The target is a tail assembly chaperone from Klausavirus, or possibly one domain of it. The binding site combines several helices with the loops around them, and the binder is a 64-residue minibinder. All structures and binding outcomes here are computed, and none has been measured.

Target sequence: MTETTETTYGTIPAAPVAADAPAPAFYTPQHTEPEDREETPLDALRAEAKKSLERFVTWKVDGRDGWAATFSTIIEPEDVKRYQKNAQGKRKNVQDADQIVAAGQPLVENNRAILRNGKKVAASDGTDLTFGHNEFQELFGGTGALDAVRAFLGAGQLLSWGGALFEEAGYGAEVEAVDPLKS

Starting binder: SYKYVEYTYILEDENGEEQEFTDTIAVPLSYDPDNISQELILIYKIYKFLKGEYPDYLVDISIN

A model of the two together, with the target as the first chain:
Amino acid sequence: MTETTETTYGTIPAAPVAADAPAPAFYTPQHTEPEDREETPLDALRAEAKKSLERFVTWKVDGRDGWAATFSTIIEPEDVKRYQKNAQGKRKNVQDADQIVAAGQPLVENNRAILRNGKKVAASDGTDLTFGHNEFQELFGGTGALDAVRAFLGAGQLLSWGGALFEEAGYGAEVEAVDPLKS
Amino acid sequence: SYKYVEYTYILEDENGEEQEFTDTIAVPLSYDPDNISQELILIYKIYKFLKGEYPDYLVDISIN
């Protein structure tokens, strides 16, 4: 697998900010002096409130040299339920859910860019090309975004990227200890 | 304690011929296969391992 994960915060190349609150402000009564005063813990929290927690990952497409895609890692719990319901469809057993649908839908919805040699590809309309864009679908599938993503990635890589995206979104606690090499 | 989940994978040789294999992986007792996000993460972990073992040959993975 040539899957390479690059994580960015907010905008590329944003780095995480580590904040240490100085102790002296702890014992001072509240004051409203100008910004040249020492930072309080509340001022540090205000600065954090201006930052986006949205993270992005970029993965290289195995089998397509020079191609990659970037995804938001934000998946809300209600969207996970929707993905599971859509994958199950009319099937009686939850375990018969369509894994391609379950993996592909978050990939389509969270894709923010397709990259060639590290540069965003633009669609003909001037917007960033994504898996959900009609132009991508016309190139790779013609019957919808999911078929196009499957053609672009192959089924195995699609399933793997869907699982990786759920893990990046924080849904991996129950499978965290699983490691074939170390069990 | 752990429980075992059976998975199937398909390898393709240079002639395009596919072969199916079956193996098991240990998961925590709390693992819920009815939760699609957990199942997909498990597939990702299996895929990552098998891709390391068979970088040019891995076609597909399924659980069950």

The binder's first helix lies against the target's helical surface around Gln84, Ala102 and the stretch from Gly156 to Glu167, beside a target loop containing Val175. Each design mutates the current lead, which at first is the starting binder. Mutations are always in the binder, and the partners they touch are always in the target.

## Design 1

Problem: In the binder's loop, Tyr31 rests on the target's Val175, while Asp34 touches Val94 and hydrogen-bonds to Gln84 and Gln95. Is predicted binding weaker or stronger with Y31F+D34M?

Solution: Neither, so the lead stays. Phe31 still rests on Val175. Met34 keeps the backbone bond to Gln84 and lies against Val94 and Gln95. The tyrosine hydroxyl and the hydrogen bond to Gln95 appear dispensable here.

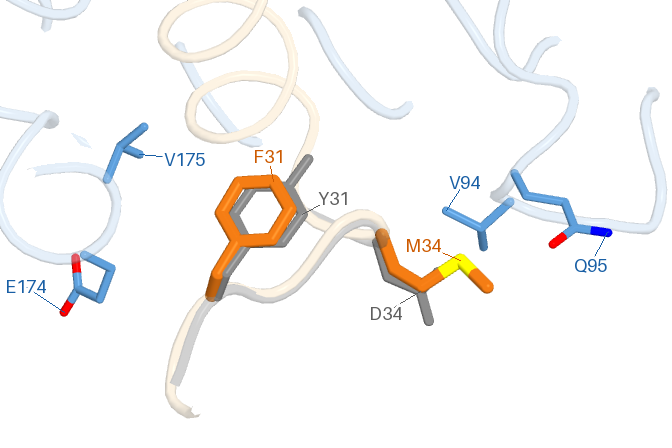
Y31F+D34M near the target's Val94, Gln95 and Val175, with old side chains gray, new ones orange and target residues blue. Throughout, dashed lines are the polar contacts of just the one model drawn; the text follows the consensus of the predictions, so the two can differ.

## Design 2

Problem: On the binder's helix, Ser37 touches the target's Phe166, and Tyr44 covers Ser160, Gly163, Ala164 and Glu167. Does S37I+Y44D undermine the lead's modelled binding?

Solution: No, it builds on it and becomes the current lead. Ile37 reaches Val80 and Gln84 as well as Phe166, while Asp44 hydrogen-bonds to Ser160, though close to the like-charged Glu167. Gln84 trades its bonds to the binder's backbone for one to the binder's Asn35. Fuller nonpolar packing and the bond to Ser160 could each explain the gain.

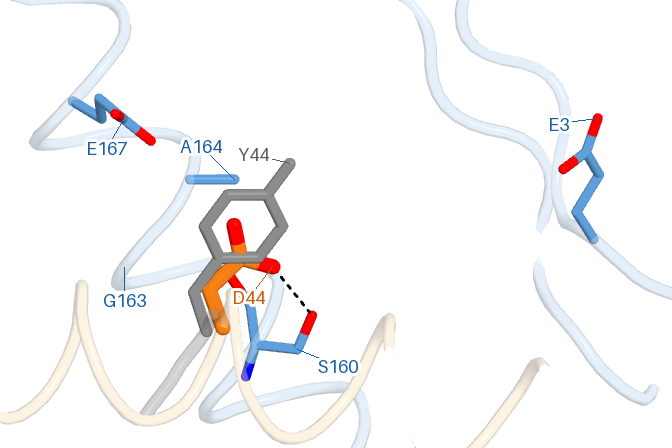
Y44D beside the target's Ser160, Gly163, Ala164 and Glu167.

## Design 3

Problem: The binder's helical Phe49 leans on the target's Pro180 and Lys182, and Ile61, in its third strand, grazes Leu159. True or false: F49E+I61V weakens predicted binding.

Solution: False. It is predicted to bind more strongly, and both mutations are carried forward. Glu49 forms a salt bridge with Lys182, while Val61 still only grazes Leu159. An acid may suit this charged edge better than a ring, but neither mutation is tested alone.

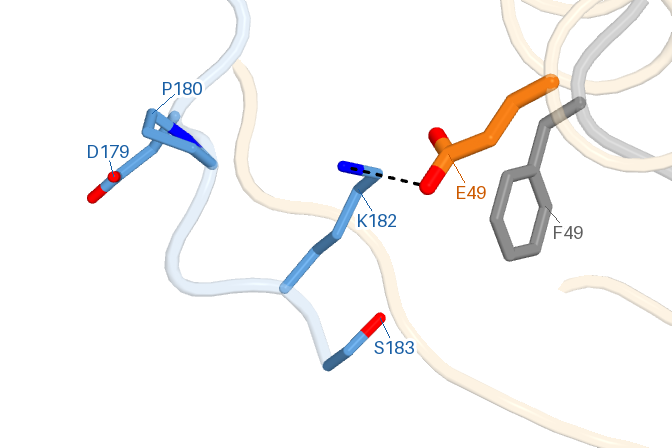
F49E near the target's Pro180 and Lys182.

## Design 4

Problem: The binder's Lys45 pairs with the target's Glu167 and touches Val175, and Glu49 pairs with Lys182. Does K45S+E49D give weaker or stronger computed binding?

Solution: Neither, and the lead is unchanged. The shorter side chains make no lasting contact with the target. These salt bridges therefore seem to contribute little, which cautions against crediting the previous gain to the Lys182 pairing.

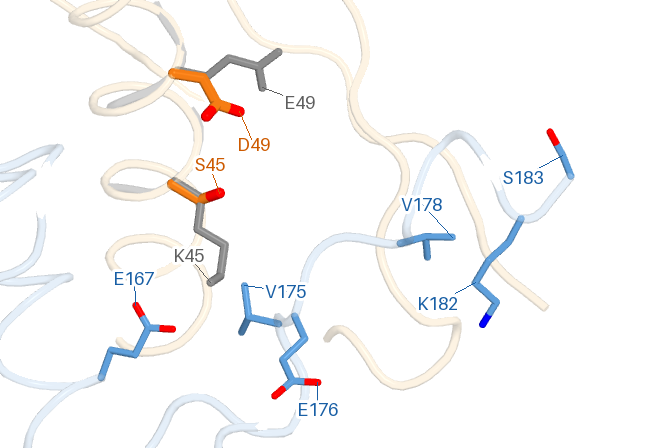
K45S+E49D near the target's Glu167, Val175 and Lys182.

## Design 5

Problem: On the binder's helix, Leu40 nestles among the target's Ala102, Ala103, Leu159 and Phe166, while Lys48 brushes Ala164. Does L40A+K48I undermine predicted binding?

Solution: Yes, severely, and the lead stays. The model cannot place this binder with confidence. Alanine would leave a hollow in the nonpolar patch that leucine fills, a likely cause, although K48I may contribute.

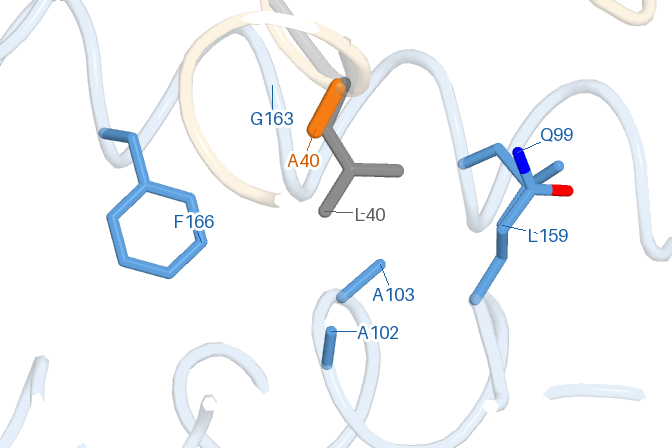
L40A, laid onto the earlier design's pose, among the target's Ala102, Ala103, Leu159 and Phe166.

## Design 6

Problem: Ala26, in the binder's second strand, just reaches the target's Val178, and the helical Lys51 forms a salt bridge with Asp62. True or false: A26H+K51E is predicted to bind more weakly.

Solution: True, and by a wide margin, so it is set aside. His26 touches Ser183, and Glu51 puts a negative charge beside Asp62. Turning attraction into repulsion plausibly hurts, though the bulkier histidine could share the blame.

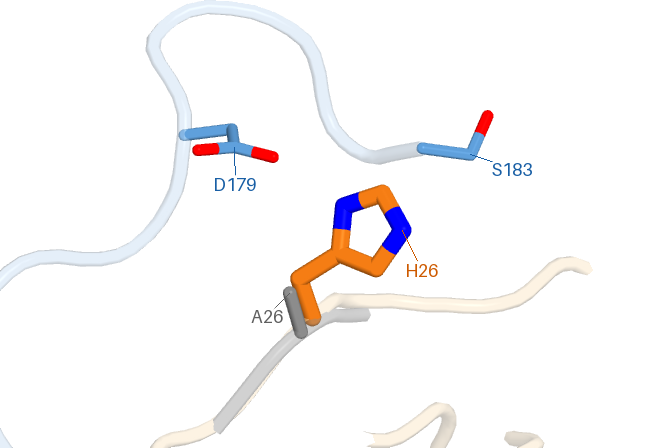
A26H near the target's Asp179 and Ser183.

## Design 7

Problem: The binder's loop residue Pro28 touches the target's Glu174, Val175 and Ala177. Its helical Ile41 sits on Gly163, Phe166, Glu167 and Val175. Is P28N+I41V expected to be weaker or stronger?

Solution: Neither, so the lead holds. Asn28 exchanges the proline's packing for a hydrogen bond to Glu176, and Val41 loses only Phe166. A slightly smaller branched side chain apparently serves at position 41.

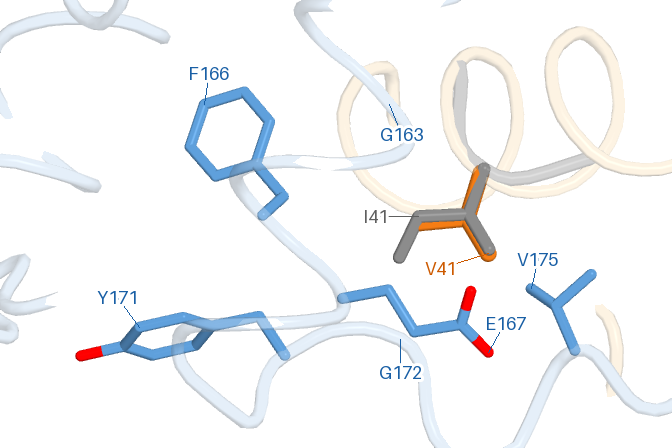
I41V beside the target's Gly163, Phe166, Glu167 and Val175.

## Design 8

Problem: Glu14, in a binder loop, has no stable contact with the target. Does E14K undermine modelled binding?

Solution: No, it keeps pace without replacing the lead. Lys14 also stays clear of the target, which probably explains why reversing the charge matters so little.

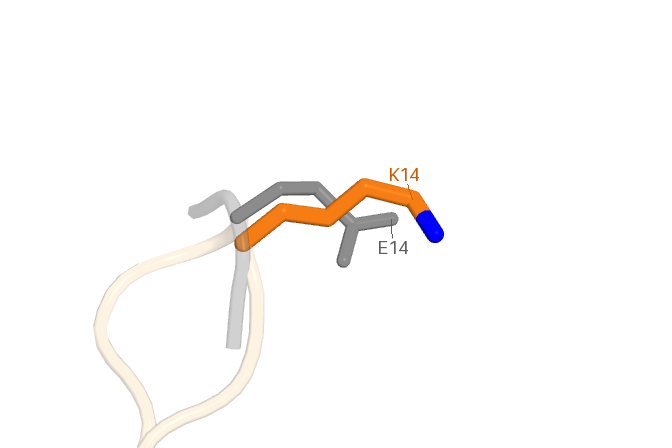
E14K, with no target residue close enough to draw.

## Design 9

Problem: The binder's Asp44 hydrogen-bonds to the target's Ser160 and lies near Glu167, while Tyr47, a helical turn away, covers Gly156 and Ser160. True or false: D44K+Y47F lowers predicted affinity.

Solution: True, and the lead is retained. Lys44 gains a salt bridge with Glu167 but gives up the bond to Ser160, and Phe47 loses Gly156. The fit around Ser160 and Gly156 may matter more than matching charges, though the mutations' effects cannot be separated.

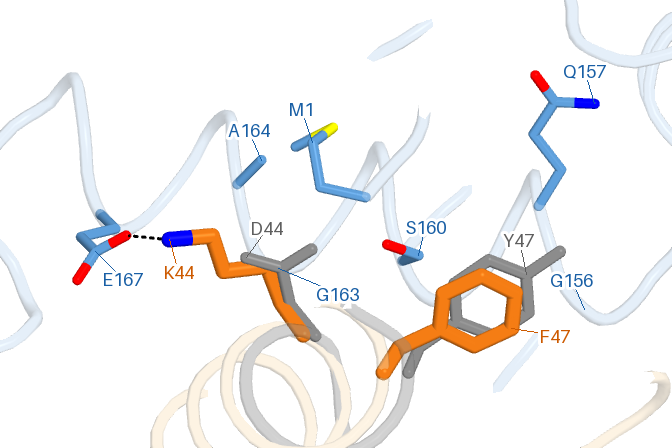
D44K+Y47F beside the target's Gly156, Ser160 and Glu167.

## Design 10

Problem: The binder's helical Gln38 touches the target's Glu174, and Leu40 fills the patch between Ala102, Ala103, Leu159 and Phe166. Weaker or stronger in the model: Q38E+L40Y?

Solution: Much weaker, so the lead stands. No reliable binding arrangement emerges. Tyrosine may be too large and polar for leucine's place, and Glu38 could be repelled by Glu174.

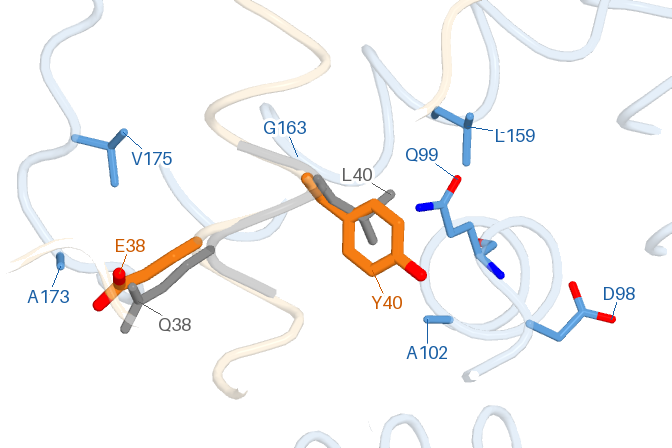
Q38E+L40Y near the target's Gln99, Ala102, Leu159 and Val175.

## Design 11

Problem: In the binder's loops, Tyr2 skims the target's Ala177 and Tyr31 rests on Val175. Does Y2W+Y31H undermine computed binding?

Solution: Yes, and neither mutation is kept. Trp2 settles against Val178, but His31 hardly reaches Val175. Since phenylalanine was tolerated at 31, that position may prefer a larger, less polar ring, although a cost from Trp2 remains possible.

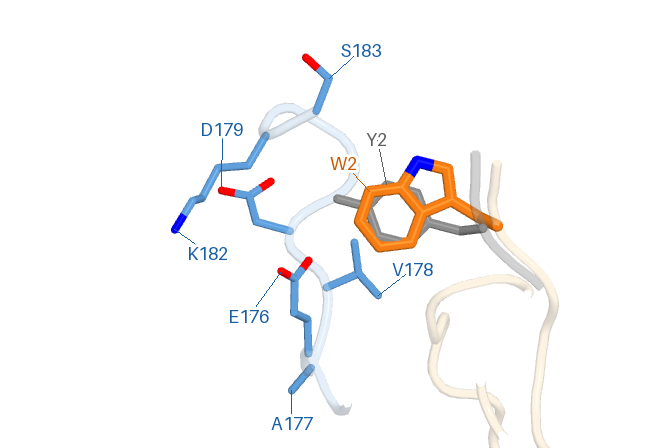
Y2W near the target's Ala177, Val178 and Asp179.

## Design 12

Problem: Ile36, at the start of the binder's helix, lies against the target's Ala97, Gln99 and Ala102. True or false: I36E makes a weaker binder in the prediction.

Solution: True, far weaker, and the lead remains. The binder no longer docks convincingly. This mutation comes alone, so the loss belongs to position 36, probably because a charged group is costly to bury against alanines.

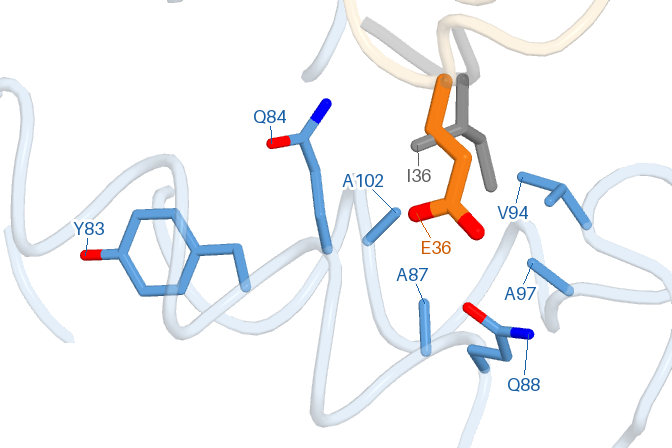
I36E, laid onto the earlier design's pose, near the target's Gln84, Val94, Ala97 and Ala102.

## Design 13

Problem: The binder's helical Ile43 packs against the target's Leu159, and Glu49 pairs with Lys182. Is predicted binding weaker or stronger with I43E+E49F?

Solution: Much weaker, leaving the lead in place. Glu43 hydrogen-bonds to Gln99, and Phe49 finds no steady partner. The binder's Leu40 also loses Leu159, and its Tyr47 leaves Gly156 and Ser160. Because earlier leads carried Phe49, disrupted packing around position 43 is the likelier main cause.

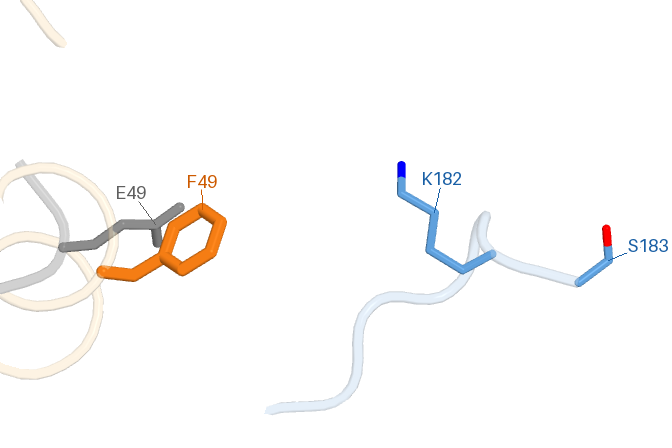
E49F near the target's Lys182 and Ser183.

## Design 14

Problem: Gln19, in the binder's second strand, has no regular target partner, while Leu40 touches the target's Ala102, Ala103, Leu159 and Phe166. Does Q19E+L40I undermine expected binding?

Solution: Yes, so the lead is kept. Glu19 remains out of contact, and Ile40 loses Leu159 while keeping its other partners. Isoleucine matches leucine in size but branches closer to the backbone, suggesting that shape matters here, though Q19E is not ruled out.

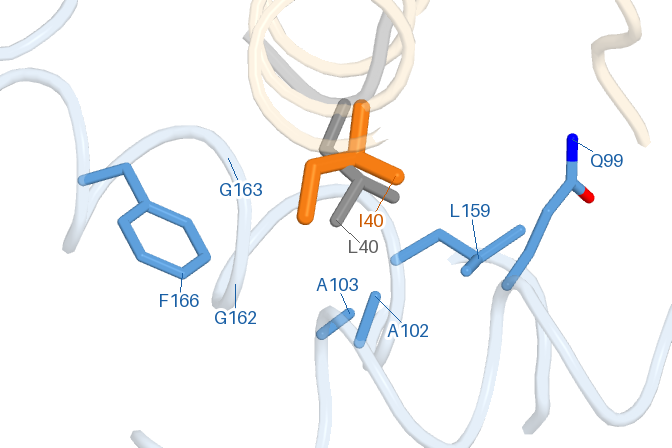
L40I among the target's Ala102, Ala103, Leu159 and Phe166.

## Design 15

Problem: Leu58, in the binder's third strand, makes no persistent contact with the target. True or false: L58K weakens modelled binding.

Solution: False. Predicted binding strengthens, and this becomes the current lead. Lys58 has no steady partner either, but the binder's Tyr47 now touches Gln157 and its Asp60 hydrogen-bonds to the backbone of Gly156. The benefit may be indirect; the contacts do not show how lysine brings it about.

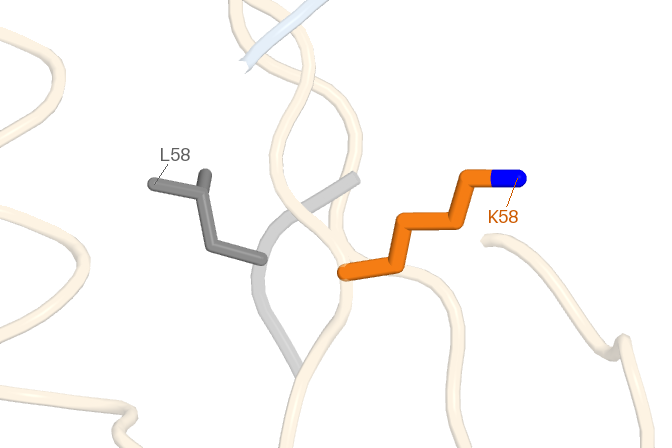
L58K, with no target residue near enough to be shown.

## Design 16

Problem: On the binder's helix, Glu39 hydrogen-bonds to the target's Gln99, while Lys45 pairs with Glu167 and touches Val175. Is E39R+K45R computed to be weaker or stronger?

Solution: Neither, and the lead stays. Arg39 only brushes Gln99 and its neighbors. Arg45 keeps the salt bridge, touches Glu176 and hydrogen-bonds to the backbone of Val175. Gains and losses may cancel, or both positions may simply be tolerant.

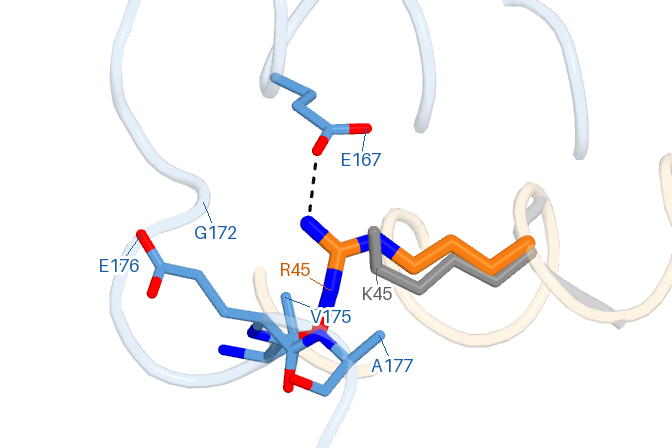
K45R beside the target's Glu167, Val175 and Glu176.

## What the target wants

The best design overall is design 15, carrying S37I+Y44D+F49E+L58K+I61V. It is predicted to bind far better than the starting binder, with a confidently modelled interface.

Final binder: SYKYVEYTYILEDENGEEQEFTDTIAVPLSYDPDNIIQELILIDKIYKELKGEYPDYKVDVSIN

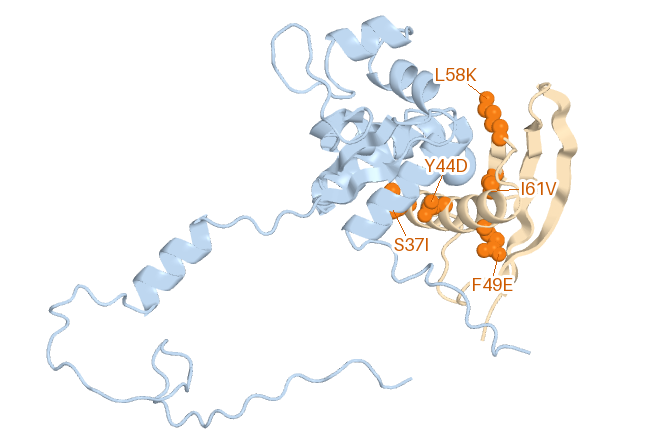
The final complex, with the target pale blue, the binder pale orange and side chains that differ from the start as orange spheres.

The predictions favor a binder helix with a nonpolar face. Ile36 lies against the target's Ala97 and Ala102, Ile37 against Val80 and Phe166, Leu40 between Ala103, Leu159 and Phe166, and Ile43 against Leu159. Binder position 41 accepts isoleucine or valine, and position 31 accepts tyrosine or phenylalanine over the target's Val175.

Around that core, the favored binder has Asp44 bonding to the target's Ser160, Tyr47 covering Gly156, and Lys51 facing Asp62. Lysine is preferred to leucine at 58, despite lacking a direct partner. Binder positions 14, 28, 34, 39 and 45 look tolerant, and the salt bridges from 45 and 49 appear optional.

The predictions argue most directly against an acid at binder position 36. Paired mutations also warn against acids at 43 and 51, lysine at 44, histidine at 31, and making Leu40 smaller, bulkier or differently branched. On this surface, preserving close nonpolar packing appears to matter more than adding salt bridges.